Side-chain substitutions in an antibody Fv against HypC

The target is the hydrogenase assembly protein HypC.

Target sequence: MCLGIPVKVVEIKGKQGIGDIGGVRREVDLRFLEDVKVGDYVILHAGFAIQKLNEEEAKETLSFLEKMNM

Starting Fv, numbered sequentially along each chain (H: marks heavy-chain residues, L: light-chain residues, and target residues have no prefix): VH: QVQLVQSGAEVKKPGASVKVSCKASGYTFTDHLMNWMRQAPGQGLEWMGWIFPFLGKTTYADKFQGRVTFTLDTSISTAYMELSRLRSDDTAVYYCARENVGSYAFDYWGQGTLVTVSS VL: DVVMTQSPLSLPVTLGQPASISCRSSQSLLDINGDYDLHWYLQKPGQSPQLLIYLASNRASGVPDRFSGSGSGTDFTLKISRVEAEDVGVYYCMQNGQGEATFGQGTKLEIK

Nothing here rests on measurement: every structure and every effect on binding is predicted.

Step 1. Q: How does H:Tyr104Glu alter the way the binder recognises the target? A: Predicted recognition worsens. The CDR-H3 tyrosine only grazes Gln16, Asp29 and Arg31, and the variant has no reliable modelled position on the target. A new negative charge near Asp29 may be responsible. The starting Fv remains the working design, against which the next step is compared.

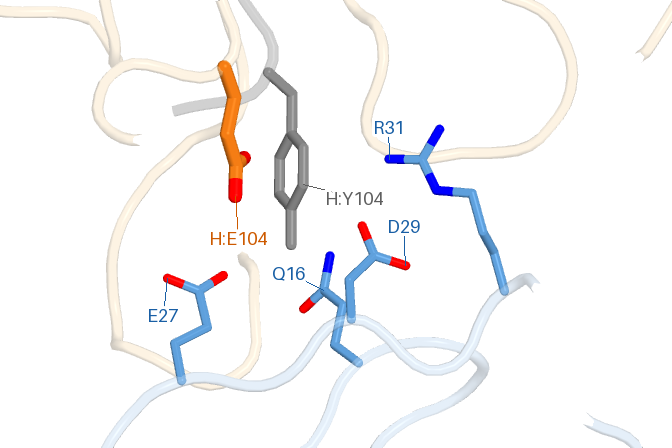
H:Tyr104Glu, with the old side chain in gray, the new one in orange, and target residues Gln16, Glu27, Asp29 and Arg31 in blue. Each close-up shows one of several predicted models, with close polar atoms joined by dashes; only those that persist from model to model count as bonds in the text.

Step 2. Q: Rate H:Thr30Val with L:Asp37Ser: helps, hurts, or neutral? A: Hurts, by prediction. Beforehand, the backbone of H:Thr30 hydrogen-bonds to His45, and L:Asp37 bonds to Gln16. The variant cannot be placed with confidence, so the fate of these bonds is unknown, and neither substitution can be blamed alone. Both are dropped.

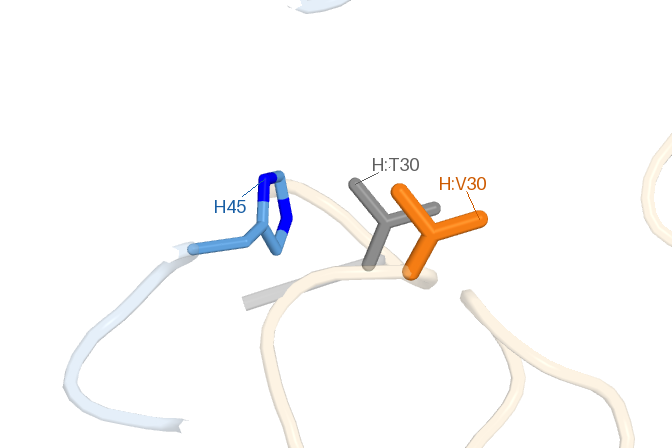
H:Thr30Val beside target His45.

Step 3. Q: Should I expect H:Trp50Asp with H:Tyr104Leu to leave binding intact, or change it? A: Expect it to stay roughly intact. H:50 gives up its packing against Arg31 and Phe32, while H:104 stays peripheral. Elsewhere, H:Leu33 gains Phe32, H:Val101 takes over from H:Asp31 at Ala46, and L:Asp37 loses its bond to Gln16. Gains may offset losses, and the working design stands.

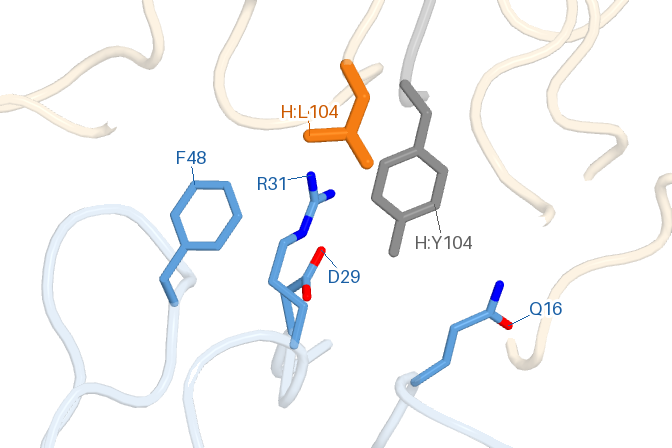
H:Tyr104Leu with target Gln16, Asp29, Arg31 and Phe48.

Step 4. Q: Characterise the effect of L:Asp31Leu on binding to the target. A: Strongly favourable: predicted binding improves greatly. In CDR-L1, the aspartate hardly reaches Lys13 and Gln16, whereas leucine rests against Gln16. H:Leu33 also gains Phe32, although the bond from L:Asp37 to Gln16 goes. A nonpolar side chain probably fits here without the cost of stripping water from a charge. The substitution enters the working design.

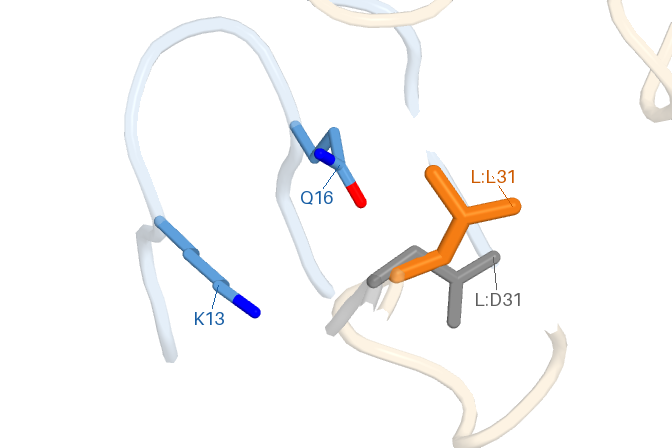
L:Asp31Leu with target Lys13 and Gln16.

Step 5. Q: How does L:Leu30Val alter recognition of the target? A: Predicted recognition is essentially unchanged. Both residues hydrogen-bond to Lys13 through their backbone, which probably explains why a shorter side chain matters little. The working design keeps leucine.

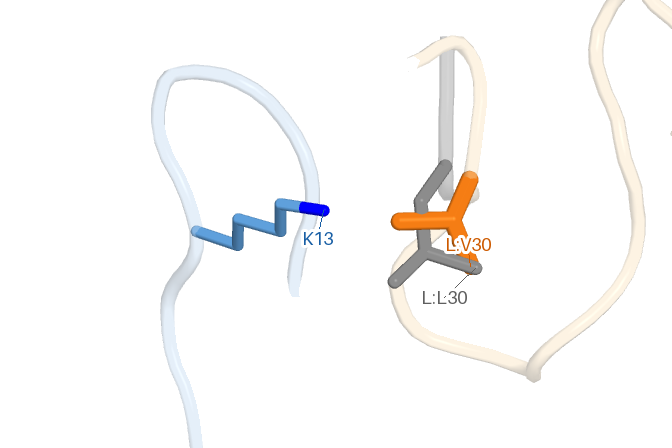
L:Leu30Val beside target Lys13.

Step 6. Q: Rate H:Leu33Val, H:Trp50Asp, H:Lys57Tyr and L:Asn33Ala together: helps, hurts, or neutral? A: Helps, in the model. H:Val33 keeps Phe32 and Phe48 but lets go of Arg31, while H:Asp50 trades aromatic packing for a salt bridge to that arginine. H:Tyr57 retains Phe32, lies against Ile50 and bonds to its backbone. L:Ala33 still touches Glu27, without the former hydrogen bond. Nearby, H:Phe52 gains His45 and H:Leu55 loses Phe32. The credit cannot be divided, and all four are carried forward.

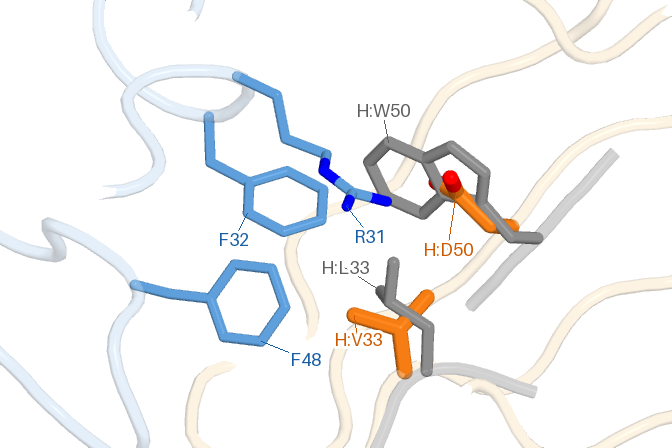
H:Leu33Val and H:Trp50Asp with target Arg31, Phe32 and Phe48.

Step 7. Q: Should I expect H:Asp50Ile, H:Thr58Asn, H:Thr59Arg and H:Tyr104Val to leave binding intact, or change it? A: Expect a change for the worse. Isoleucine meets Phe32 but forfeits the salt bridge to Arg31, and the other positions remain marginal. Leaving Arg31 without a partner at H:50 is a plausible cause, though not an isolated one. None is kept.

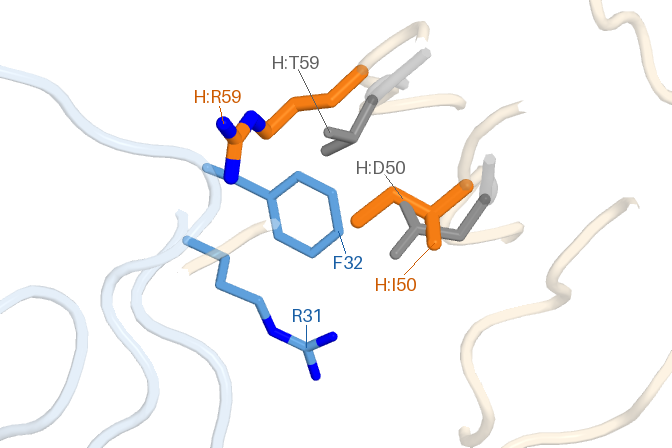
H:Asp50Ile and H:Thr59Arg with target Arg31 and Phe32.

Step 8. Q: Characterise the effect of H:Asp50Tyr with H:Tyr57Lys. A: Favourable: computed binding improves. H:Tyr50 replaces the salt bridge with packing against both Arg31 and Phe32, whose flat groups may suit an aromatic ring. The restored H:Lys57 gives up Ile50 but touches Phe32 and bonds to its backbone. H:Leu55 regains Phe32, H:Phe52 loses His45, and L:Asp35 comes near the similarly charged Glu27. Fuller enclosure of Phe32 may outweigh these costs. Both substitutions join the working design.

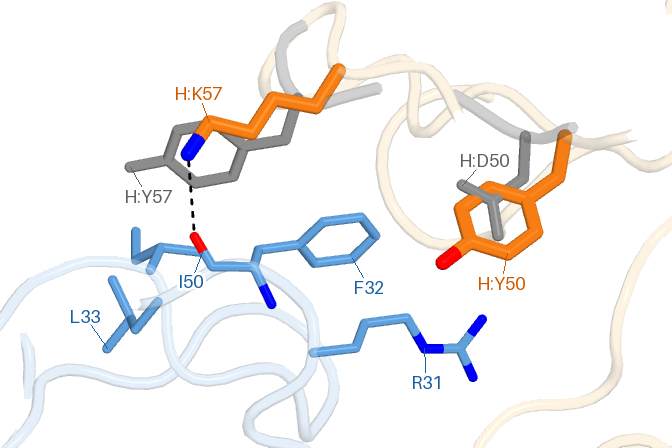
H:Tyr57Lys and H:Asp50Tyr with target Arg31, Phe32, Leu33 and Ile50.

Step 9. Q: How do H:Tyr50Lys and L:Leu31Ala alter recognition? A: Predicted recognition worsens sharply. No trustworthy complex emerges, so any explanation rests on the old contacts. Lysine would put a positive charge where the ring meets Arg31 and Phe32, and alanine would remove most of the side chain lying against Gln16. Either could do harm, and both are discarded.

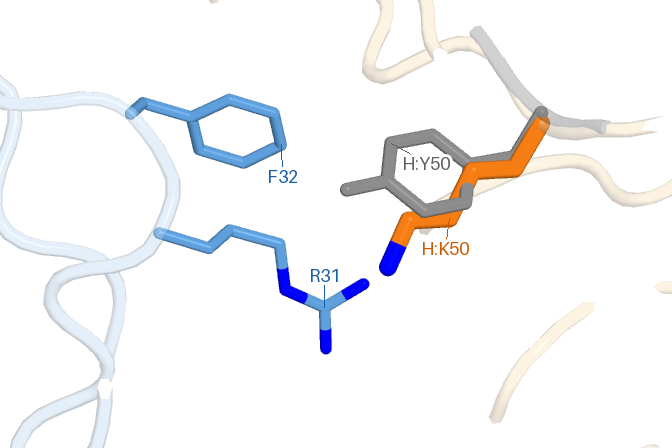
H:Tyr50Lys, laid onto the earlier design's pose, with target Arg31 and Phe32.

Step 10. Q: Rate H:Asp31Lys, H:Val33Trp, H:Tyr50Phe and H:Gly102Lys together: helps, hurts, or neutral? A: Hurts badly, by prediction. How this variant would sit on the target is uncertain. H:Lys31 reverses the charge of a residue that bonds to His45 and touches Ala46, and H:Trp33 may crowd Phe32 and Phe48. H:Phe50 removes only a hydroxyl, while H:Lys102 replaces a flexible glycine near Glu27. Their effects cannot be separated, and the working design is unchanged.

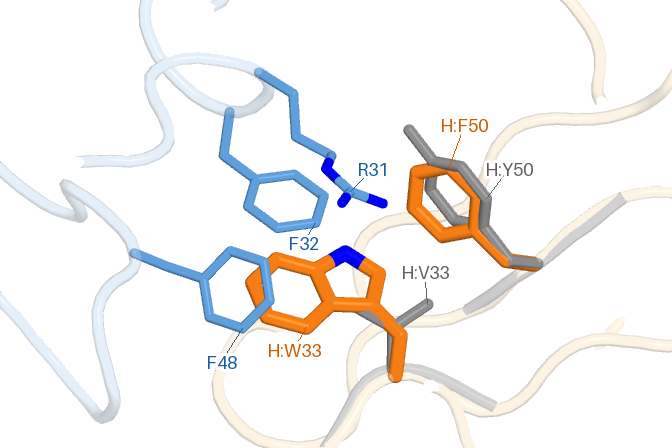
H:Val33Trp and H:Tyr50Phe, overlaid on the earlier design's pose, with target Arg31, Phe32 and Phe48.

Step 11. Q: Should I expect H:Asp31Met, H:Val33Met, H:Phe54Gln and L:Ala33Arg to leave binding intact, or change it? A: Expect a large change for the worse. The hydrogen bonds from H:Asp31 and H:Thr30 to His45 disappear, as does that from H:Lys57 to Phe32. H:Gln54 bonds to His45 but lacks the ring's packing against His45 and Ile50. H:Met33 and H:Tyr104 gain Arg31, and L:Arg33 forms a salt bridge with Glu27, yet these additions apparently cannot repay the losses. The set is dropped.

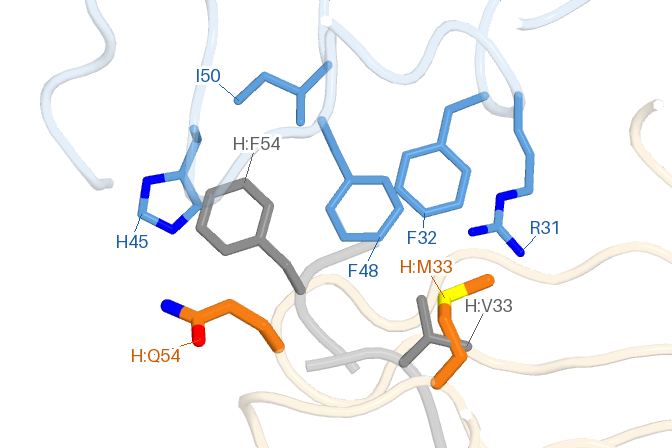
H:Val33Met and H:Phe54Gln with target Arg31, Phe32, His45, Phe48 and Ile50.

Step 12. Q: Characterise the effect of H:Phe52Val with H:Glu99Thr. A: Very unfavourable: predicted binding suffers greatly. The model finds no convincing arrangement for this variant. Valine removes the ring that lies against Phe32 and Phe48. Threonine removes a negative charge near Asp29, but with it the means to form a salt bridge with Arg31. Either loss could explain the result, and neither substitution is kept.

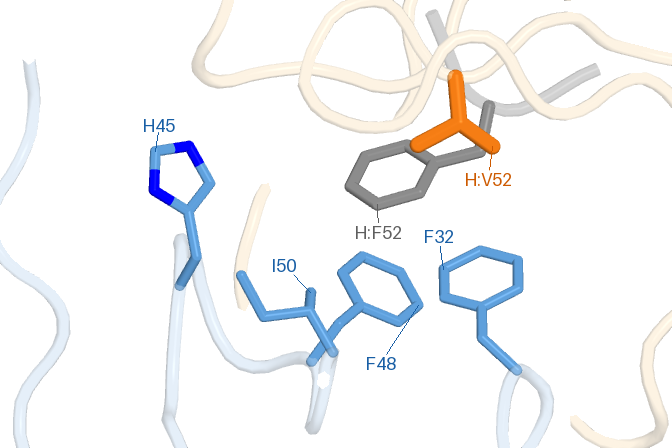
H:Phe52Val with target Phe32, His45, Phe48 and Ile50.

Step 13. Q: How do H:Tyr50Gly, H:Phe54Ala, H:Leu55Val and H:Glu99Asp alter recognition? A: Modelled recognition worsens. H:Gly50 only brushes Phe32, H:Ala54 loses Ile50, H:Val55 loses Phe32, and H:Lys57 no longer bonds to the Phe32 backbone. H:Asp99 preserves the salt bridge, H:Phe52 gains His45 and Ile50, and the L:Gly97 backbone bonds to Gln16. The thinner packing across CDR-H2 probably dominates. The working design stands.

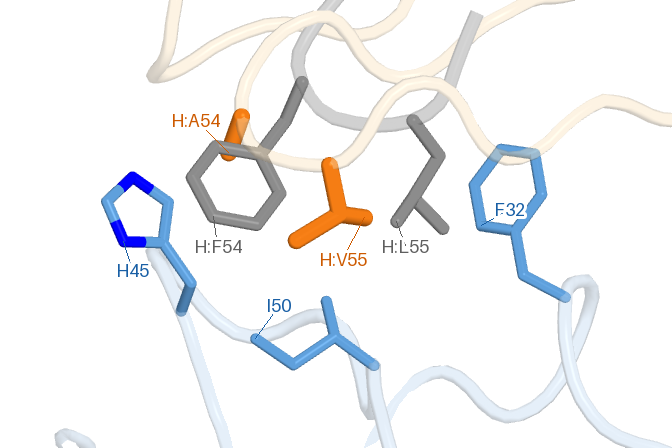
H:Leu55Val and H:Phe54Ala with target Phe32, His45 and Ile50.

Step 14. Q: Rate H:Tyr50Trp, H:Lys57Val, L:Leu31Asn and L:Gly97Leu together: helps, hurts, or neutral? A: Hurts severely, as computed. Tryptophan keeps the contacts with Arg31 and Phe32, but H:Val57 loses the bond to the Phe32 backbone, H:Val33 loses Phe32, and L:Asn31 scarcely reaches Gln16. New hydrogen bonds from L:Leu97 to Gln16 and from L:Gln98 to Lys15 do not compensate. Asparagine resembles the original L:Asp31, which makes it a suspect without proving it the cause. None is retained.

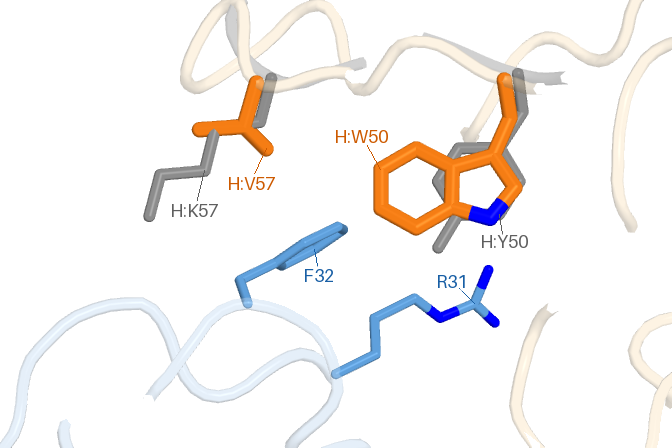
H:Tyr50Trp and H:Lys57Val with target Arg31 and Phe32.

Step 15. Q: Should I expect H:Asn100Glu, H:Val101Thr, L:Leu31Met and L:Gln98Thr to leave binding intact, or change it? A: Expect it to remain about the same. Methionine rests against Gln16 as leucine does, suggesting that either sizeable nonpolar side chain can serve. The other positions have little or no target contact before or after. The working design stays as it is.

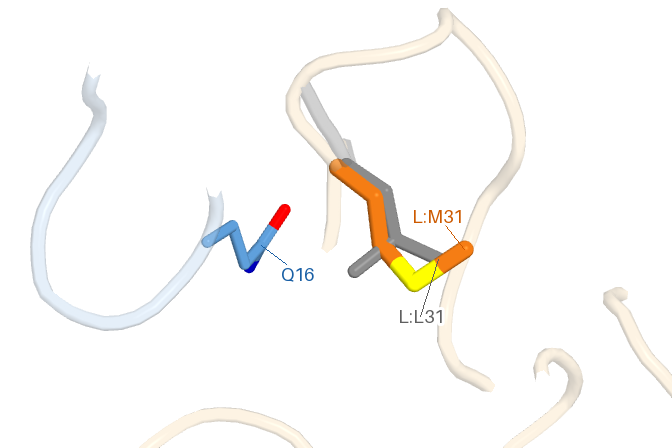
L:Leu31Met beside target Gln16.

The best design overall comes from step 8 and is predicted to bind far better than the start. It carries H:Leu33Val, H:Trp50Tyr, L:Asp31Leu and L:Asn33Ala.

Final sequence: VH: QVQLVQSGAEVKKPGASVKVSCKASGYTFTDHVMNWMRQAPGQGLEWMGYIFPFLGKTTYADKFQGRVTFTLDTSISTAYMELSRLRSDDTAVYYCARENVGSYAFDYWGQGTLVTVSS VL: DVVMTQSPLSLPVTLGQPASISCRSSQSLLLIAGDYDLHWYLQKPGQSPQLLIYLASNRASGVPDRFSGSGSGTDFTLKISRVEAEDVGVYYCMQNGQGEATFGQGTKLEIK

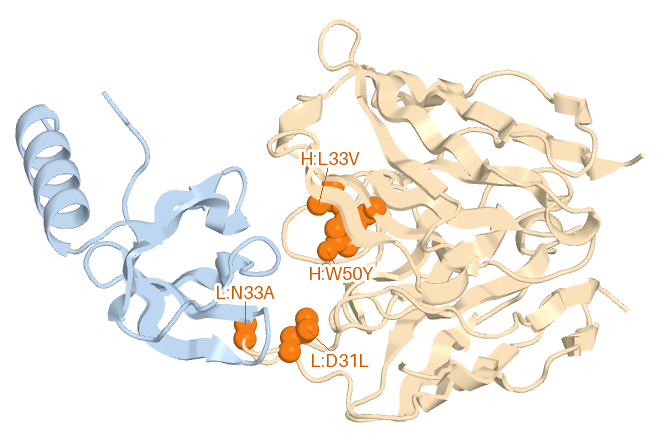
The whole final complex, with the target in pale blue, the binder in pale orange, and side chains that differ from the start as orange spheres.

Against HypC, the predictions favour a sizeable nonpolar residue at L:31, facing Gln16. Leucine there is the only gain traced to a single substitution, and methionine appears comparable. Beside it, L:Ile32 spreads over the target's strands around Ile12 and Ile18, though it is never varied, and L:30 contributes through its backbone.

On the heavy chain, where the evidence comes mostly from grouped substitutions, the predictions favour hydrophobic cover for Phe32, Phe48 and Ile50: compact valine at H:33, aromatic rings at H:50, H:52 and H:54, and leucine at H:55. Polar contacts border this patch, with H:Thr30 and H:Asp31 bonding to His45, H:Lys57 to the Phe32 backbone, and an acid at H:99 pairing with Arg31.

The predictions argue against glutamate at H:104 and, less directly, against lysine at H:50, short or polar residues at L:31, bulk at H:33 and trimming the CDR-H2 rings. An extra salt bridge or hydrogen bond elsewhere is not expected to make up for disrupting these central contacts.